# Designing a minibinder against a Rieske domain protein

The surface this binder covers is a patch of strands and loops on a Rieske (2Fe-2S) domain-containing protein from Rhodoplanes sp. Z2-YC6860. It mixes positively charged side chains, nonpolar spots and exposed backbone. The binder is a helical protein of 65 residues.

Target sequence: MSDQTIAPEPQSAEAVVEPAWQLLDDVNPATAEFPALARVGDERILVFKIGDGFRGVERGCPHQQRSLHDAFLQGNETMIRCRWHNYVFRLRDGKSVNCPGFKLKVFDVKLENGALLARRAA

Starting binder: QFHYYRDYELTNEQLIFLVEFQDEHEEEYERILRELNRRARREGLSPEEFNYEWYMIMRDLYRRQ

This is the structural model for those sequences.
């Protein structure tokens, strides 16, 4: 295989495949403090409690990879602000409103049968 | 004082508008950000100064609605 990961081809509008849910087996939702650090495959993510639900983000801010563990939420919990350089990202899709060229990896997270499940969001 | 401008956190209403503007007017929004970044590099703005200028621009954009 080449050393380059082939970028995912854009899916046609006719065939949308959602990523599979993965168990966050290193987080006990009954005892965890949020934001909680968790692992999805080879990725470290932070899980935030948002209202009655959850949202995940990659742990490192895309700008300079500073940890988002001390980030704070804005916009009625729709956005996350990195404390290091005050860049703001949308939790829905990871787009930045003030950091050009950077996108935050975001994850859907749900509670099912007492366990947290996560998947990369679009 | 810079701390006096701590409301450089946009209100929820302003953030909702900003997200809609970003989605509907992507090219214009990118031009605004590029110009702000160019100024920030030219003038050596700190992250706090950059965030304040961004806030001021977005607040003015909201007011023009």
């Amino acid at each position: 295989m080449s050393d380059q990961t082939i970028a995912p081809e854009p899916q046609s509008a006719e065939a949308v495949v959602e990523p599979a849910w993965q168990l966050l087996d290193d987080v006990n939702p009954a005892t965890a403090e949020f934001p909680a650090l968790a692992r999805v495959g080879d990725e470290r993510i932070l899980v935030f409690k948002i209202g009655d639900g959850f949202r995940g983000v990659e742990r490192g801010c895309p700008h300079q990879q500073r940890s988002l563990h001390d980030a704070f939420l804005q916009g009625n919990e729709t956005m996350i602000r990195c404390r290091w350089h005050n860049y703001v990202f949308r939790l829905r899709d990871g787009k930045s409103v003030n950091c050009p060229g950077f996108k935050l990896k975001v994850f859907d997270v749900k509670l099912e049968n007492g366990a947290l499940l996560a998947r990369r969001a679009a | 004082q810079f701390h006096y401008y701590r409301d450089y956190e946009l209100t929820n209403e302003q953030l909702i508008f900003l997200v809609e503007f970003q989605d509907e007017h992507e090219e214009e929004y990118e031009r605004i950000l590029r110009e702000l970044n160019r100024r920030a590099r030219r003038e050596g703005l700190s992250p706090e100064e950059f965030n304040y200028e961004w806030y001021m621009i977005m607040r003015d954009l909201y007011r023009r609605q």

Every structure and binding verdict here is a prediction from a modelled interface, not a measurement. Each design is made from, and compared with, the working design, meaning the best so far.

## Val19Asp

Is binding gained or reduced with Val19Asp?

Result: Reduced, by prediction. Val19, in the binder's first helix, rests against target Arg90. Aspartate might seem a natural partner for arginine, but the mutant has no reliable bound structure. The spot may need a nonpolar contact more than a charge. The starting binder remains the working design.

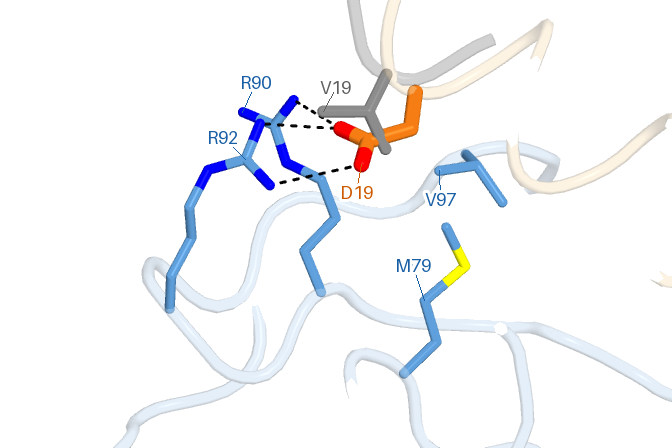
Val19Asp near target Arg90, Arg92 and Val97, with the old side chain gray, the new one orange and target residues blue. Dashes in these pictures mark polar contacts in a single prediction; only those that persist from model to model count as bonds in the text.

## Leu15Ile and Pro47Glu

What happens to binding when the binder carries Leu15Ile and Pro47Glu?

Result: Binding is predicted to deteriorate. Leu15, in the first helix, touches target Gln74, Gly75 and Met79, while Pro47, in the third, meets target His85. The mutant cannot be placed with confidence. Isoleucine's different branching or the loss of proline's rigid ring could be responsible, and neither mutation is kept.

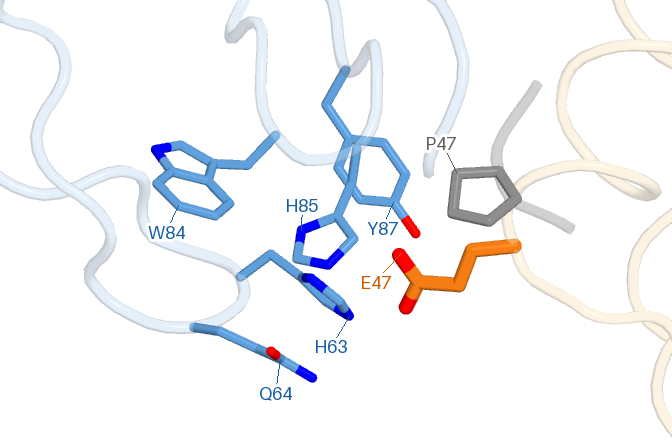
Pro47Glu near target Trp84, His85 and Tyr87.

## Leu15Tyr and Tyr55Val

Up, down or flat: binding after Leu15Tyr and Tyr55Val?

Result: Up sharply, as modelled. Tyr15 keeps leucine's contacts with target Gly75 and Met79 and adds a hydrogen bond to Gln74. Elsewhere, the backbone of binder Pro47 gains a hydrogen bond to target Asn86. Position 55, in the third helix, makes no lasting target contact with either side chain. The contacts point toward Tyr15, though this design cannot separate the two mutations. Both enter the working design.

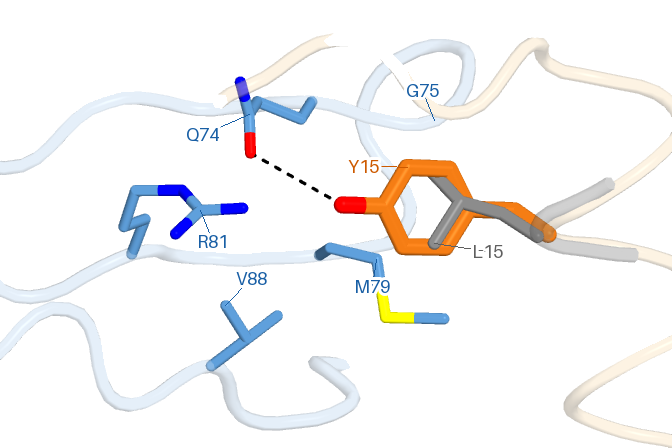
Leu15Tyr beside target Gln74, Gly75 and Met79.

## Tyr15His

Would Tyr15His leave the binder binding any differently from the working design?

Result: Yes, far more weakly in the prediction. No dependable complex emerges. Histidine is also aromatic and can form hydrogen bonds, but it is shorter and more polar. It may be unable to cover target Gly75 and Met79 while reaching Gln74. Tyr15 stays.

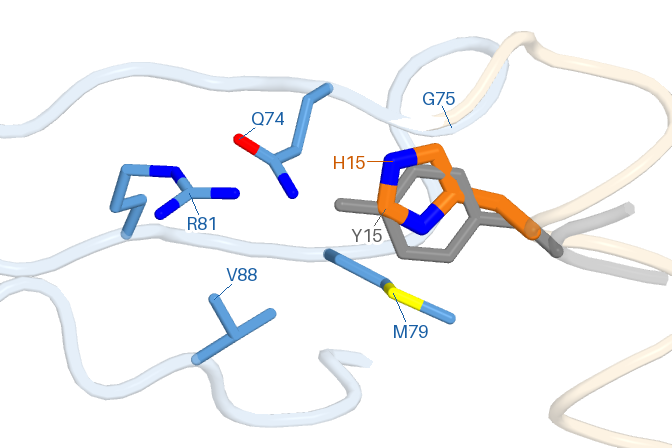
Tyr15His with target Gln74, Gly75 and Met79.

## Asn12Asp

Is binding gained or reduced with Asn12Asp?

Result: Neither; predicted binding is about the same. In the working design, Asn12 of the first helix lies against the target's Gly75–Asn76 loop and hydrogen-bonds to the Asn76 backbone. Aspartate, nearly identical in shape, does likewise, so the added charge appears to be tolerated. The mutation is not adopted.

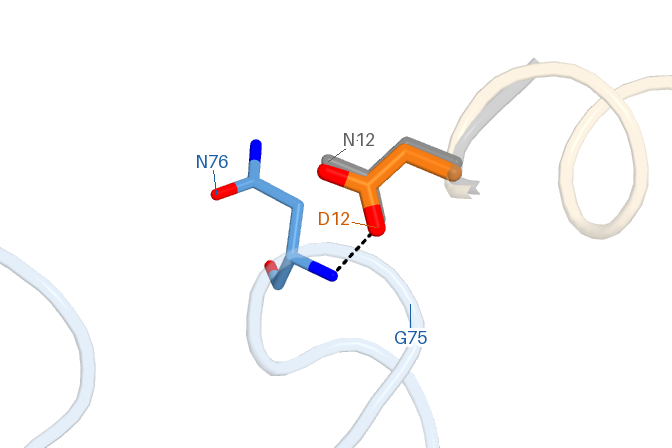
Asn12Asp at target Gly75 and Asn76.

## Gln22Asp and Trp54Leu

What happens to binding when the binder carries Gln22Asp and Trp54Leu?

Result: Predicted binding deteriorates severely. Gln22, in the first helix, hydrogen-bonds to target Arg90 and the Ser96 backbone and touches Val97. Trp54, in the third, covers target Val97 and Asn98 and hydrogen-bonds to the Val97 backbone. With both shortened, the binder's position becomes uncertain. Either could be responsible, and both are dropped.

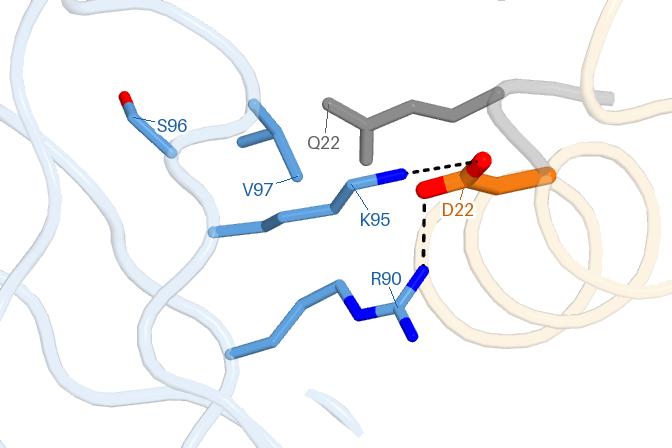
Gln22Asp near target Arg90, Lys95, Ser96 and Val97.

## Trp54Leu

Up, down or flat: binding after Trp54Leu alone?

Result: Far down, by prediction. Even with Gln22 intact, no trustworthy binding mode appears. Leucine is hydrophobic, but it lacks both the broad ring that covers target Val97 and Asn98 and the ring NH that can bond to backbone. That combination probably matters here, and Trp54 stays.

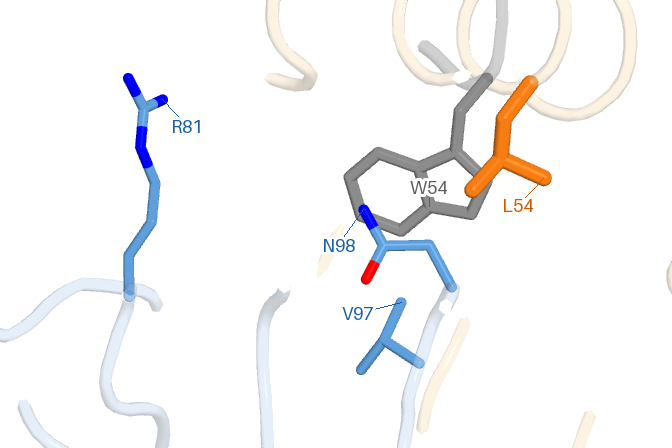
Trp54Leu beside target Val97 and Asn98.

## Tyr15Glu

Would Tyr15Glu change how the binder holds the target?

Result: Yes, the predicted hold is much weaker. Glutamate could in principle hydrogen-bond to target Gln74, yet the model finds no convincing placement. A flexible, charged side chain is probably a poor substitute for a ring lying over target Gly75 and Met79. The working design keeps tyrosine.

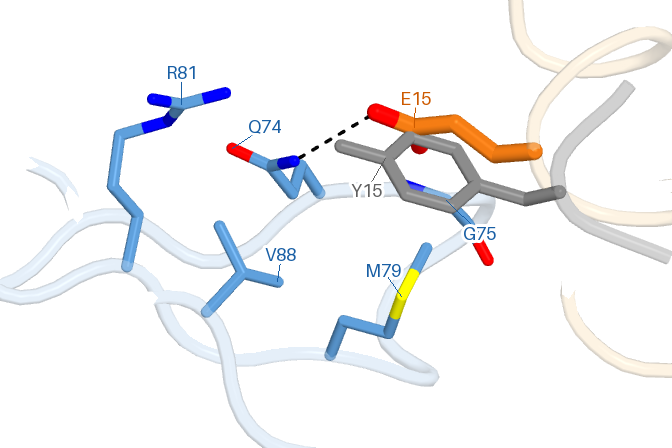
Tyr15Glu among target Gln74, Gly75, Met79 and Arg81.

## Leu10Pro

Is binding gained or reduced with Leu10Pro?

Result: Gained, according to the prediction. Leu10, in the loop before the first helix, has no consistent target contact, and proline only grazes target Arg81. Meanwhile binder Tyr15 picks up target Val88, and binder Leu33 loses touch with target Val97. These small shifts do not clearly explain the gain. Proline restricts the backbone, so it may steady the loop and help seat the helix. Pro10 joins the working design.

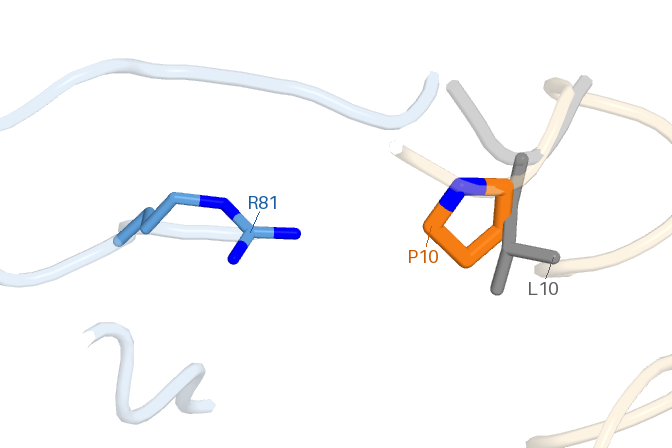
Leu10Pro near target Arg81.

## Tyr15Leu

What happens to binding when the binder carries Tyr15Leu?

Result: Modelled binding deteriorates greatly. Tyr15 now hydrogen-bonds to target Gln74 and Arg81 and lies against Gly75, Met79 and Val88. Leucine retains only Met79, and binder Glu9 also loses its hydrogen bond to Gln74. This reversal isolates the value of tyrosine, whose large ring and hydroxyl tip seem to serve the nonpolar and polar parts of the site together. Tyr15 is retained.

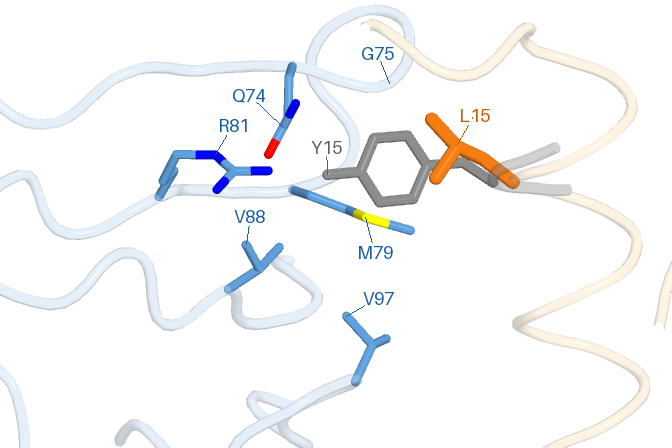
Tyr15Leu with target Gln74, Gly75, Met79, Arg81 and Val88.

## Glu9Arg and Asn12Asp

Up, down or flat: binding after Glu9Arg and Asn12Asp?

Result: Steeply down, as computed. Glu9, in the binder's loop, touches and hydrogen-bonds to target Gln74. Arginine keeps the contact but not the bond, and binder Arg34 parts from target Pro100. Asp12 preserves asparagine's contacts and made little difference alone in an earlier design, so Arg9 is the likelier cause. Neither is kept.

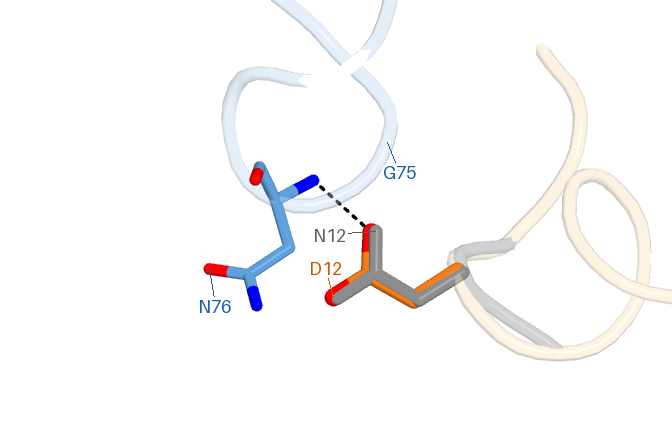
Asn12Asp against target Gly75 and Asn76.

## Gln22Asp

Would Gln22Asp alone make any difference to binding?

Result: Yes, binding is predicted to be far weaker. Aspartate forms salt bridges with target Arg90 and Lys95, but gives up glutamine's hydrogen bond to the Ser96 backbone and its contact with Val97. Further along the helix, binder Asn12 loses its bond to the target Asn76 backbone, and Tyr15 loses its Gln74 bond and Gly75 contact. The shorter side chain may shift the helix, costing more than the salt bridges return. Gln22 stays.

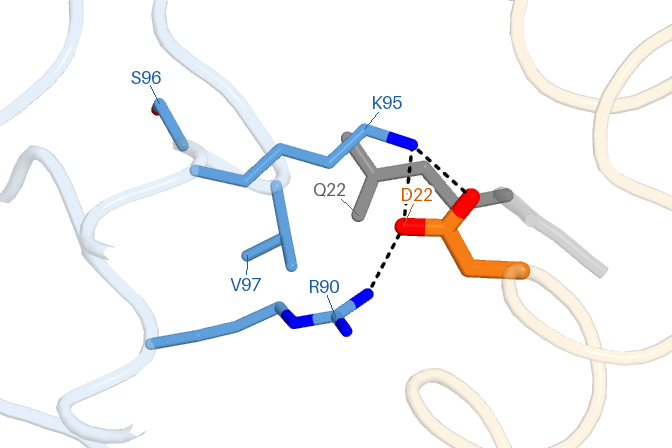
Gln22Asp with target Arg90, Lys95, Ser96 and Val97.

## Asn51Ser

Is binding gained or reduced with Asn51Ser?

Result: Greatly reduced, in the model. Asn51, in the third helix, touches target Asn86 and hydrogen-bonds to Arg81. Serine keeps the Asn86 contact but loses the bond, probably because its hydroxyl cannot reach as far as asparagine's amide. Asn51 remains.

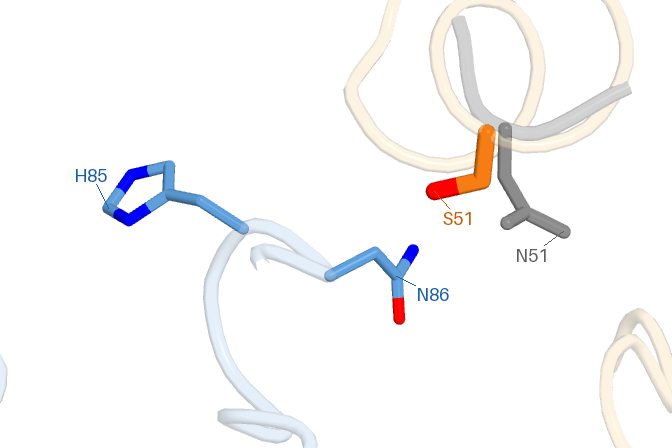
Asn51Ser near target His85 and Asn86, with the old binder laid onto the new pose.

## Asn12Asp and Ile16Leu

What happens to binding when the binder carries Asn12Asp and Ile16Leu?

Result: Predicted binding stays roughly level. Asp12 again reproduces asparagine's contacts with target Gly75 and Asn76. Position 16, in the first helix, has no persistent target contact as either isoleucine or leucine. Binder Tyr15 adds a contact with target Gln74, while binder Gln22 loses one with Lys95. The working design is unchanged.

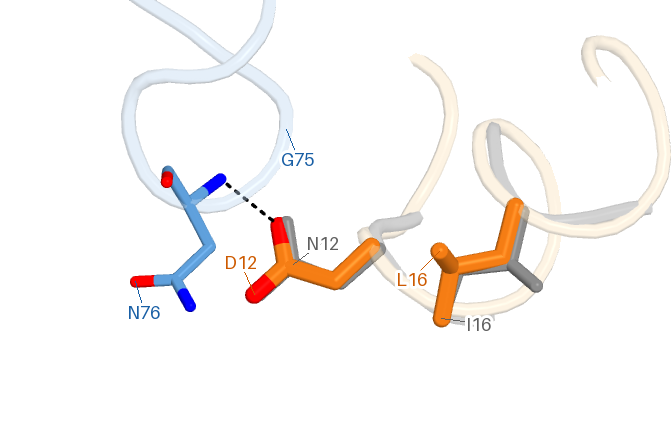
Asn12Asp and Ile16Leu, with target Gly75 and Asn76.

## Glu9Arg and Ile16Leu

Up, down or flat: binding after Glu9Arg and Ile16Leu?

Result: Down a long way, by prediction. Arg9 loses glutamate's hold on target Gln74 and sits near the like charge of Arg81, while Leu16 only brushes target Gly75, Asn76 and Thr78. Binder Asn12 and Tyr15 make small gains, but binder Asp23 loses its salt bridge to target Lys95, and binder Arg34 and Asn37 leave target Pro100. Both designs carrying Arg9 fare poorly, whereas their other mutations are tolerated together. That implicates Arg9, though it is never tested alone. The pair is discarded.

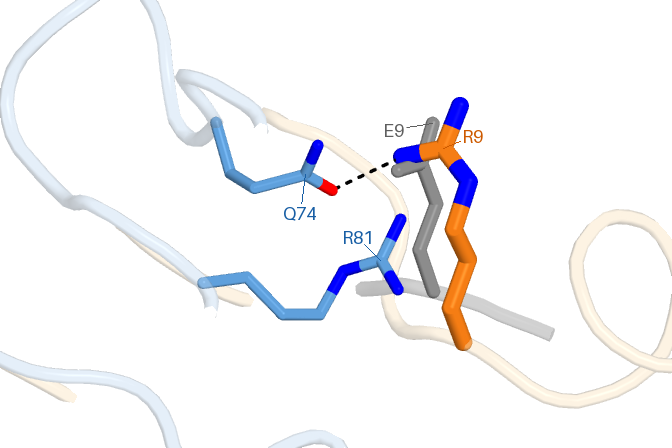
Glu9Arg near target Gln74 and Arg81.

## Gln22Asp and Pro47Gln

Would Gln22Asp with Pro47Gln leave binding any different?

Result: Yes, it is expected to be much weaker. The bound arrangement is too uncertain to read. In the working design, Gln22 engages target Arg90, Lys95, Ser96 and Val97, while Pro47 touches target His85 and bonds through its backbone to Asn86. Gln22Asp alone already causes a large predicted loss, so the effect of Pro47Gln is unknown. Neither is carried forward.

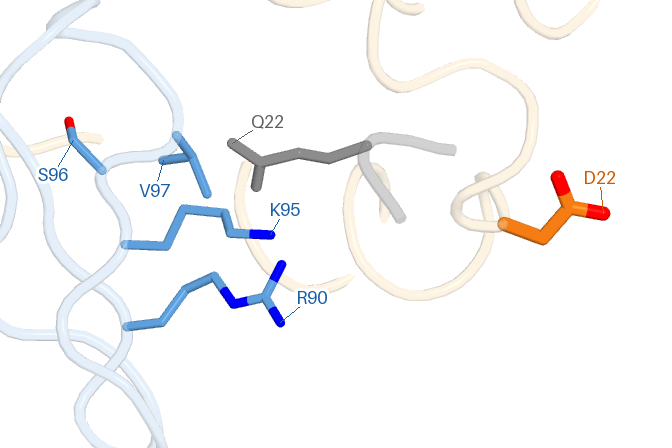
Gln22Asp near target Arg90, Lys95, Ser96 and Val97, with the variant laid onto the earlier design's pose.

## Glu30Leu and Trp54Arg

Is binding gained or reduced with Glu30Leu and Trp54Arg?

Result: Heavily reduced, as predicted by a model that yields no credible complex. Glu30, in the second helix, only skims target Pro100 and Gly101, whereas Trp54 is closely engaged with Val97 and Asn98. Arginine can donate hydrogen bonds, but replaces the broad ring with a positive charge on an already basic surface. Given the Trp54Leu result, losing tryptophan is the likelier cause, though Leu30 may contribute. Both are rejected.

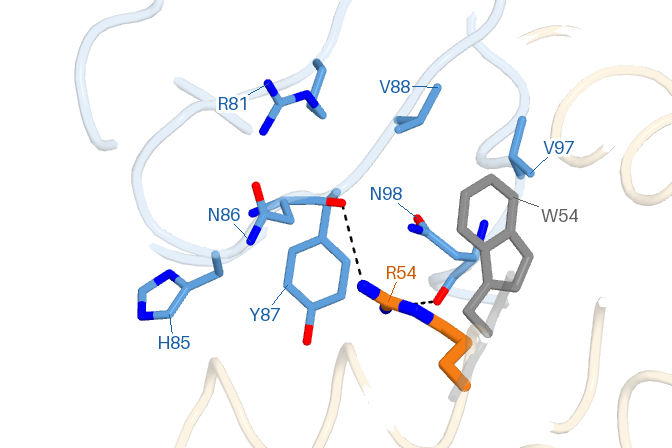
Trp54Arg near target Arg81, Val97 and Asn98.

## The final design

The best design overall carries Leu10Pro, Leu15Tyr and Tyr55Val. It is predicted to bind far better than the starting binder, with a confidently modelled interface.

Final binder: QFHYYRDYEPTNEQYIFLVEFQDEHEEEYERILRELNRRARREGLSPEEFNYEWVMIMRDLYRRQ

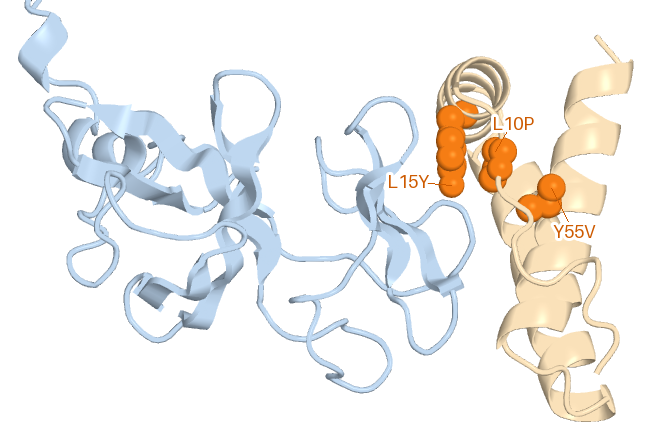
The whole final complex, with the target pale blue, the binder pale orange and the side chains that differ from the start as orange spheres.

## What does this target want from a binder?

The predictions favor two large aromatic side chains that also form hydrogen bonds. Binder Tyr15 covers target Gly75, Met79 and Val88 while bonding to Gln74 and Arg81. Binder Trp54 covers target Val97 and Asn98 while bonding to the Val97 backbone.

Around them, the predictions favor neutral amides with enough reach: binder Gln22 for target Arg90 and the Ser96 backbone, and binder Asn51 for target Arg81. They also prefer nonpolar valine to aspartate at binder position 19, proline at 10 and, less directly, glutamate at 9. Binder Asp23 forms salt bridges with target Arg90, Arg92 and Lys95, and binder Leu18, Tyr29, Leu33, Arg34, Asn37 and Phe50 add contacts around the target's Val97–Pro100 loop, but none of these is tested by mutation. Binder positions 12 and 16 tolerate the conservative swaps tried.

The predictions argue against shrinking the aromatics or amides, and probably against placing arginine near target Arg81. They also warn against adding acids just because the target is basic: at binder positions 15, 19 and 22, an acid fares worse than the neutral side chain it replaces.